# Substitutions in a nanobody against a plant kinase domain protein

The target is a protein kinase domain-containing protein from Mesangiospermae.

Target sequence: MQSGRATAKTDVYSFGVLILEIVSGKRPTDSSFIEKGLNIVGWLNLLVAENRRREIVDPHCEGVQPSSLDSLLLLAIQCVSSIPEDRPTMHRVVQIMESEVTTPCPIDFYDSN

Starting nanobody: EVQLVESGGGVVQPGGSLRLSCAASGFSLGIYGTSWVRQAPGKGPEWVSSISGILDTILYADSVKGRFTISRDNSKNTLYLQMNSLRPEDTALYYCARDYLGPRRARELEGFDHSSQGTLVTVSS

Every structure and effect described here is computed rather than measured, and rests on how a structure prediction model judges the interface.

## Threonine in place of Tyr100

With threonine in place of the binder's Tyr100, the predicted interface is likely better than that of the starting design. The tyrosine rests against target Arg92, whereas the threonine makes a backbone hydrogen bond with target Gln78. Binder Arg104 also gains a hydrogen bond to the backbone of target Glu100, although binder Ile54 and Leu55 each lose a contact. A smaller side chain may let this loop settle differently. The mutant becomes the incumbent, the best design so far and the base for further changes.

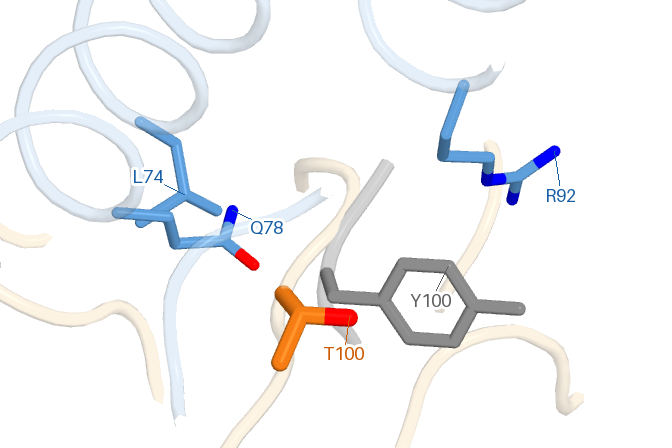
Threonine in place of Tyr100, with the old side chain in gray, the new one in orange, and target Leu74, Gln78 and Arg92 in blue. In every panel, a dashed line is a polar contact in that particular model; the text goes by what most predictions agree on, which may be fewer bonds.

## Tyrosine in place of Arg105

Tyrosine in place of the binder's Arg105 is predicted to be neutral for binding. Both side chains lie against target Glu100, but the arginine's salt bridge gives way to a hydrogen bond. Elsewhere, binder Tyr32 picks up target Gln78, while binder Arg104 loses its bond to the Glu100 backbone. The gains and losses appear to cancel, and the incumbent stays.

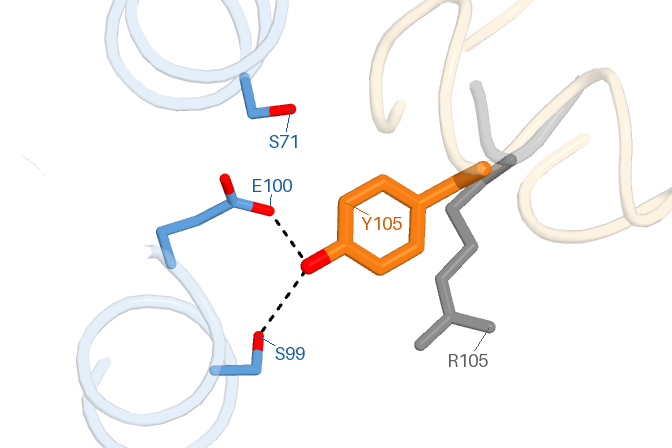
Tyrosine in place of Arg105, beside target Ser71, Ser99 and Glu100.

## Isoleucine in place of Leu101

With isoleucine in place of the binder's Leu101, the complex is expected to form more readily. The backbone hydrogen bond with target Ser71 survives, while the side chain's contact moves from target Ile96 to Glu100. Binder Tyr32 and Ile54 also gain contacts with target Gln78 and Ile77, respectively. Isoleucine branches closer to the backbone than leucine, which may improve how the whole loop sits. This mutant takes over as the incumbent.

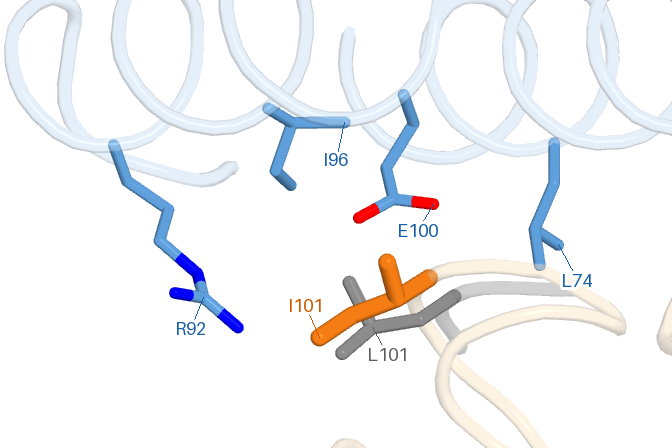
Isoleucine in place of Leu101, among target Leu74, Arg92, Ile96 and Glu100.

## Asparagine in place of Asp56

Asparagine in place of the binder's Asp56 gives a modelled interface that is likely worse than the incumbent's. The aspartate forms salt bridges with target Arg53 and Arg54. Asparagine finds no lasting partner, and the neighboring binder residues Ile54 and Leu55 lose contacts with those arginines too. Since the two side chains are nearly the same size, the negative charge is probably what matters. Asp56 stays.

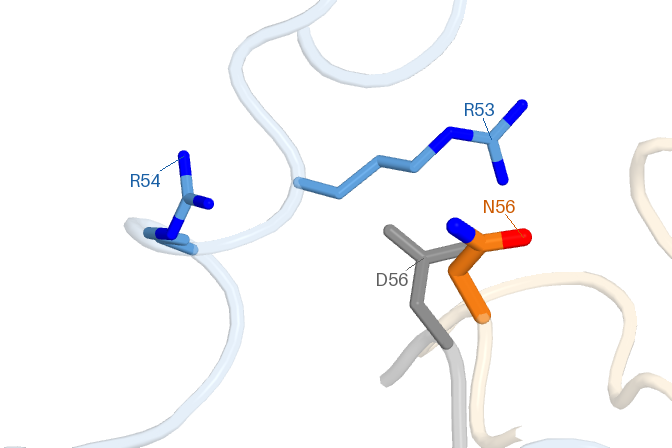
Asparagine in place of Asp56, near target Arg53 and Arg54.

## Tyrosine in place of Leu55, lysine in place of Arg104

Tyrosine in place of the binder's Leu55, together with lysine in place of Arg104, is predicted to destabilize binding. The tyrosine reaches target Val57 and Pro66 but gives up the leucine's contact with target Leu73. The lysine keeps a positive charge, yet only grazes the target, where arginine forms a salt bridge with Glu100 and a hydrogen bond to the Ser99 backbone. Either change could be responsible, and neither is kept.

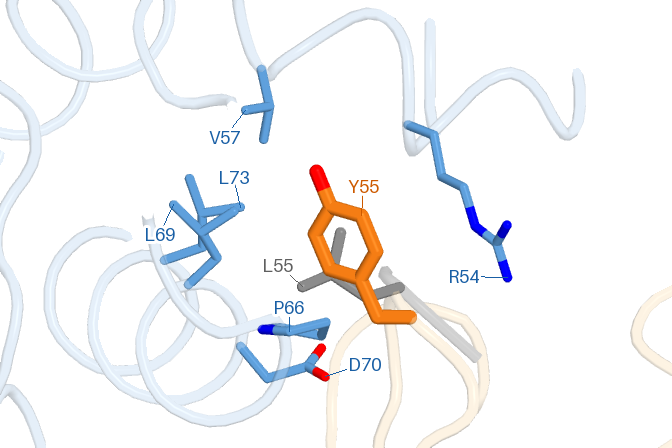
Tyrosine in place of Leu55, with target Arg54, Val57, Pro66, Leu69, Asp70 and Leu73.

## Glutamate in place of Ile54, tyrosine in place of Thr57

With glutamate in place of the binder's Ile54 and tyrosine in place of Thr57, the complex is expected to form far less readily. In the incumbent, Ile54 nestles against target Arg53, Leu73 and Ile77, and Thr57 hydrogen bonds to target Asp70. The mutant cannot be placed reliably, so its contacts are unknown. Burying a charge against hydrophobic residues could be costly, as could crowding a ring into the threonine's space. The incumbent stands.

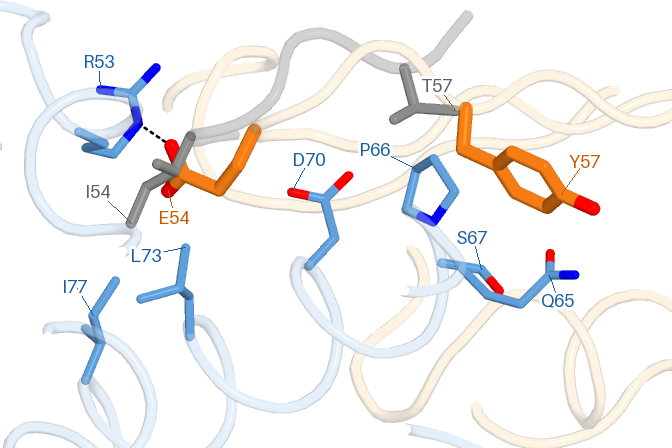
Glutamate in place of Ile54 and tyrosine in place of Thr57, with target residues including Arg53, Asp70, Leu73 and Ile77.

## Glutamate in place of Ile101

The computed interface for glutamate in place of the binder's Ile101 is likely far worse than the incumbent's. Isoleucine touches target Glu100 and makes a backbone hydrogen bond with target Ser71. Glutamate holds no consistent contact, and the nanobody docks differently. Repulsion from target Glu100 and the loss of a hydrophobic side chain are both plausible causes. Ile101 is retained.

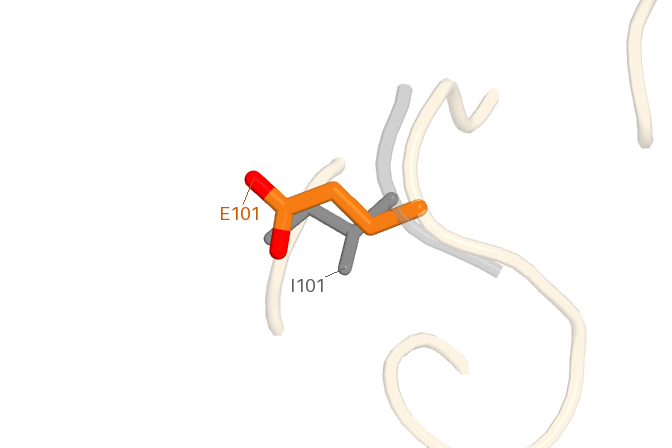
Glutamate in place of Ile101, with the old binder laid onto the new pose and no target residue close enough to draw.

## Phenylalanine in place of Tyr32

Phenylalanine in place of the binder's Tyr32 comes out neutral for predicted binding. Either ring lies against target Leu74 and Gln78, which suggests that the tyrosine's hydroxyl adds little here. The incumbent keeps Tyr32.

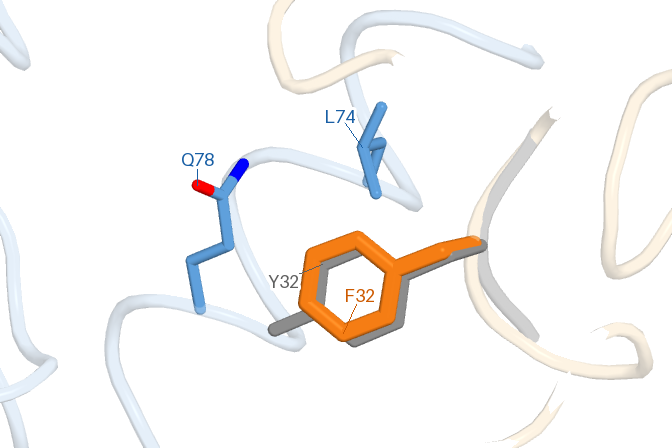
Phenylalanine in place of Tyr32, against target Leu74 and Gln78.

## Aspartate in place of Gly30, phenylalanine in place of Ile31

With aspartate in place of the binder's Gly30 and phenylalanine in place of Ile31, the complex is predicted to form more readily. Glycine offers target Arg53 only a backbone hydrogen bond, while aspartate forms a salt bridge with it and also touches target Val48. Phenylalanine keeps the isoleucine's contacts with target Val48 and Ile77 and extends to Leu44.

Elsewhere, binder Ile54 gains a backbone hydrogen bond with target Arg53, and binder Asp99 meets target Leu74. Both the charge pairing and the fuller hydrophobic contact look helpful, but their contributions cannot be separated. The double mutant becomes the incumbent.

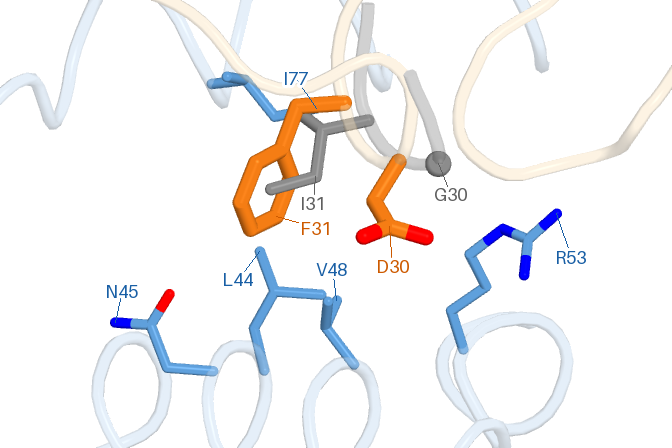
Aspartate in place of Gly30 and phenylalanine in place of Ile31, with target Leu44, Asn45, Val48, Arg53 and Ile77.

## Threonine in place of Leu55, tryptophan in place of Arg104

Threonine in place of the binder's Leu55 and tryptophan in place of Arg104 give a predicted interface likely worse than the incumbent's. Threonine hydrogen bonds to target Asp70 but no longer reaches Leu73. Tryptophan lies against target Pro66, Ser67 and Asp70, abandoning the arginine's polar links to Ser99 and Glu100. Binder Ile101 also loses the contacts it has in the incumbent with target Arg92 and Ile96. The new interactions apparently fail to compensate, and the pair is dropped.

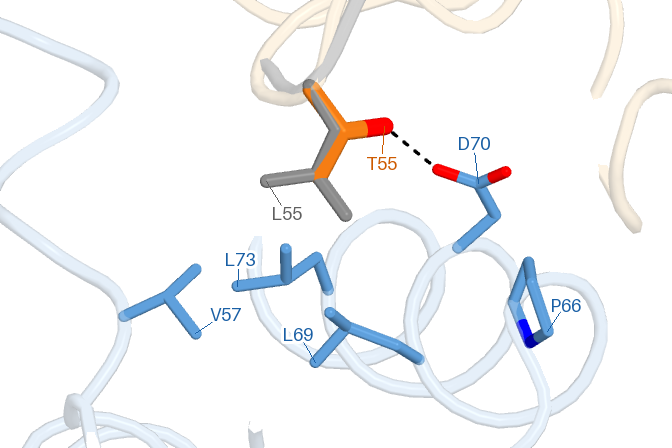
Threonine in place of Leu55, with target Val57, Pro66, Leu69, Asp70 and Leu73.

## Tryptophan in place of Asp30, isoleucine in place of Arg107

Tryptophan in place of the binder's Asp30, with isoleucine in place of Arg107, is computed to be strongly destabilizing for binding. Tryptophan finds no stable contact to replace the salt bridge with target Arg53, and binder Gly53 loses its backbone hydrogen bond with that arginine. Binder position 107 has no steady partner before or after. That points toward position 30, though an indirect effect from 107 remains possible. Neither change carries forward.

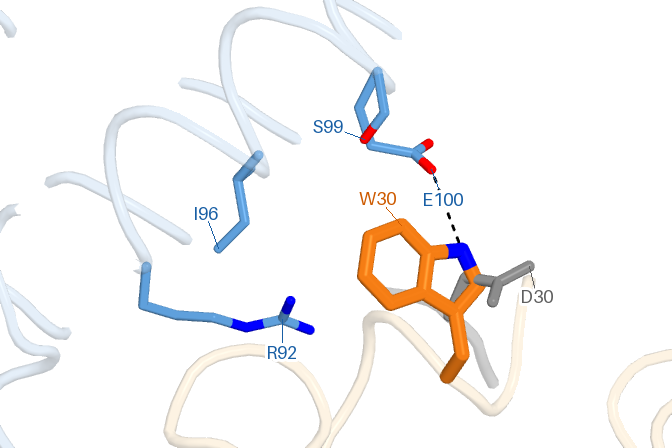
Tryptophan in place of Asp30, with the old binder laid onto the new pose near target Arg92, Ile96, Ser99 and Glu100.

## Threonine in place of Asp30, serine in place of Thr57

With threonine in place of the binder's Asp30 and serine in place of Thr57, the modelled complex forms far less readily. The nanobody adopts another pose, in which its residue 30 leaves target Val48 and Arg53 for Ile96 and Glu100. Serine retains a hydroxyl but loses the hydrogen bond to target Asp70. Disturbing two polar anchors at once may undo the original arrangement, and the incumbent remains.

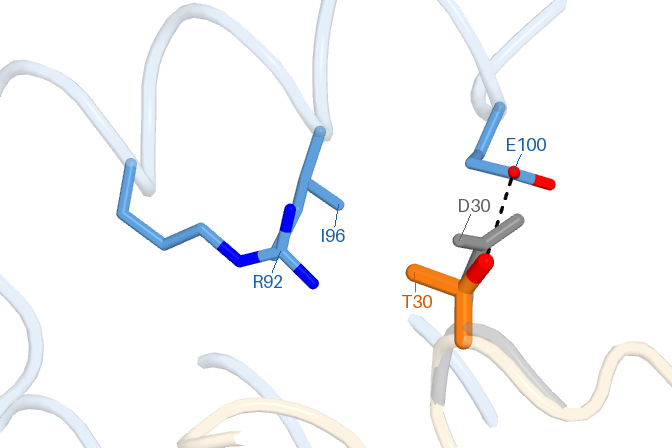
Threonine in place of Asp30, with the old binder laid onto the new pose near target Arg92, Ile96 and Glu100.

## Tryptophan in place of Ile54, valine in place of Asp99

The predicted interface for tryptophan in place of the binder's Ile54 and valine in place of Asp99 is likely far worse than the incumbent's. Tryptophan keeps the isoleucine's partners and adds target Leu44, Val48 and Ile56. However, valine only brushes target Leu74, binder Leu55 shifts from target Leu73 toward Pro66, and binder Pro103 loses target Asp70. The large ring may displace its neighbors, or the aspartate may be needed to support its own loop. Both substitutions are discarded.

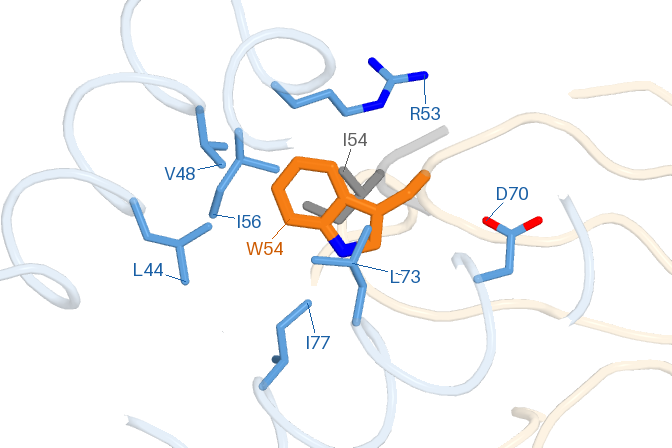
Tryptophan in place of Ile54, among target Leu44, Val48, Arg53, Ile56, Asp70, Leu73 and Ile77.

## Tyrosine in place of Arg105, in a new background

Tyrosine in place of the binder's Arg105, now alongside Asp30, Phe31 and Ile101, is predicted to destabilize binding. This time the tyrosine hydrogen bonds to target Ser99 and leaves Glu100, the arginine's salt bridge partner. Binder Asp99 and Ile101 also lose target Leu74 and Ile96, respectively. A substitution that looks neutral in one background can thus carry a cost in another. Arg105 stays.

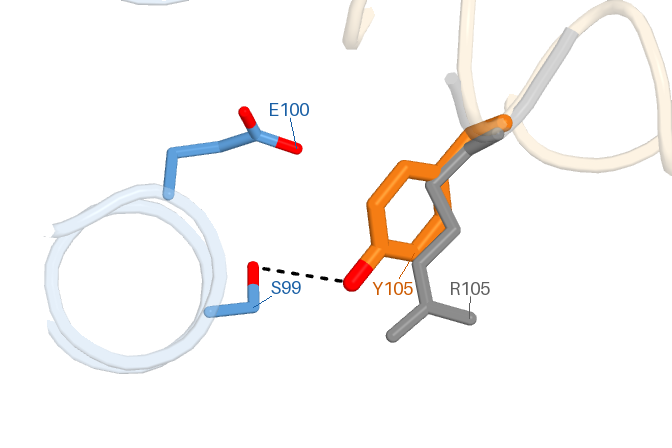
Tyrosine in place of Arg105, beside target Ser99 and Glu100.

## Proline in place of Gly102

With proline in place of the binder's Gly102, the complex is expected to form much less readily. Glycine only skims target Ser71 and Leu74, and the mutant has no trustworthy docking position, so contacts explain little. Glycine permits backbone angles that proline's ring forbids, and the loop may depend on them. The incumbent is unchanged.

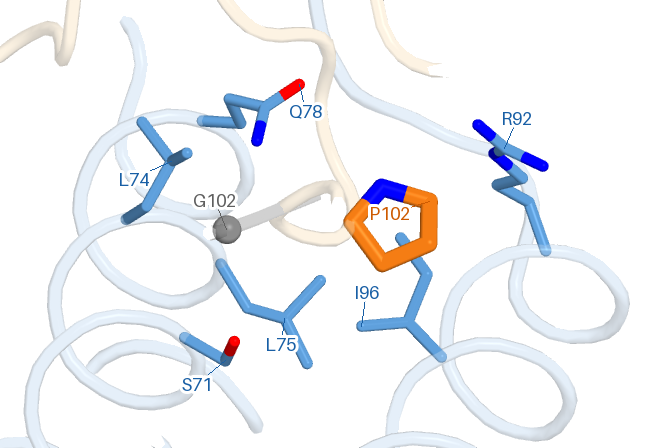
Proline in place of Gly102, laid onto the earlier design's pose near target Ser71, Leu74, Leu75, Gln78, Arg92 and Ile96.

## Valine in place of Thr57, serine in place of Thr100

Valine in place of the binder's Thr57 and serine in place of Thr100 yield a computed interface likely far worse than the incumbent's. Valine resembles threonine in shape but lacks the hydroxyl, and it trades the hydrogen bond to target Asp70 for contacts with Pro66 and Ser67. Serine preserves the backbone bond with target Gln78, although nearby binder Asp99 and Pro103 each lose a contact. The missing hydroxyl is a plausible cause, but serine may contribute. Neither is adopted.

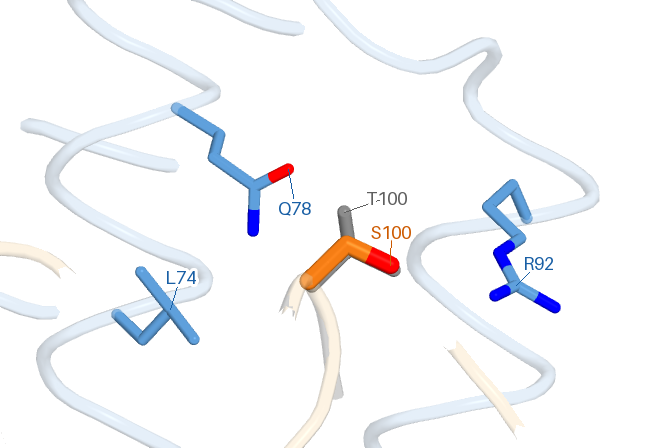
Serine in place of Thr100, with target Leu74, Gln78 and Arg92.

## Valine in place of Ile54, tyrosine in place of Asp56

Valine in place of the binder's Ile54, with tyrosine in place of Asp56, is destabilizing for modelled binding. The shorter valine still touches target Leu73 but no longer presses against Arg53 or Ile77. Tyrosine leans on target Arg53, at the price of the salt bridges to both Arg53 and Arg54. Looser packing and lost charge may each play a part, and the incumbent holds.

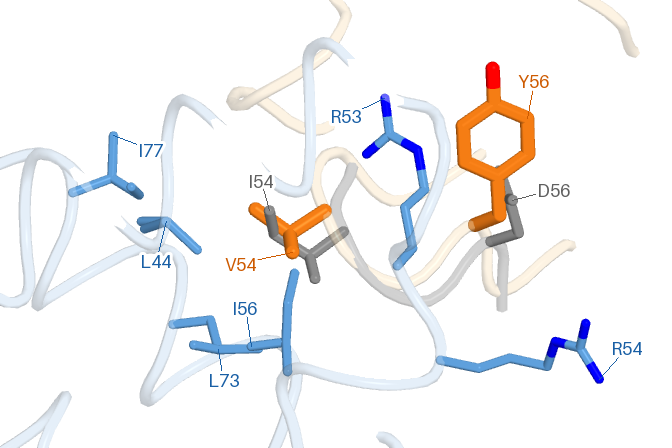
Valine in place of Ile54 and tyrosine in place of Asp56, with target Leu44, Arg53, Arg54, Ile56, Leu73 and Ile77.

## The resulting design

The best design overall carries aspartate in place of Gly30, phenylalanine in place of Ile31, threonine in place of Tyr100 and isoleucine in place of Leu101. Its interface is confidently modelled and predicted to be far better than the starting nanobody's.

Final sequence: EVQLVESGGGVVQPGGSLRLSCAASGFSLDFYGTSWVRQAPGKGPEWVSSISGILDTILYADSVKGRFTISRDNSKNTLYLQMNSLRPEDTALYYCARDTIGPRRARELEGFDHSSQGTLVTVSS

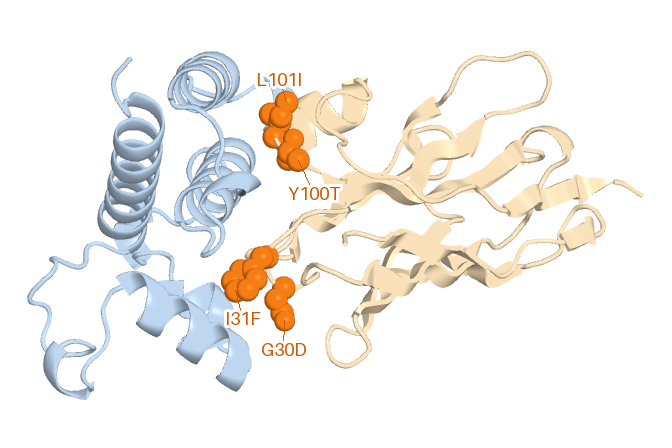
The whole final complex, with the target in pale blue, the binder in pale orange and the side chains that differ from the start as orange spheres.

## What this target wants from a binder

The predictions favor a hydrophobic center flanked by complementary charges. Binder Phe31, Ile54 and Leu55 cover target Leu44, Val48, Leu69, Leu73 and Ile77, while either tyrosine or phenylalanine at binder position 32 covers target Leu74. On one flank, binder Asp30 and Asp56 pair with the target's basic patch at Arg53 and Arg54. On the other, binder Arg104 and Arg105 pair with target Glu100.

The favored design also offers target Asp70 the small hydroxyl side chains of binder Ser52 and Thr57. In the binder's long loop, the predictions prefer threonine to tyrosine at 100, isoleucine to leucine at 101, and glycine to proline at 102.

They disfavor neutralizing binder Asp56, placing glutamate at 101 or, in the final background, putting tyrosine at 105. Replacing binder Asp30, Ile54, Leu55, Thr57 or Arg104 also looks risky, although that evidence comes only from paired substitutions. A bulkier side chain may touch more of this target and still leave a poorer predicted interface.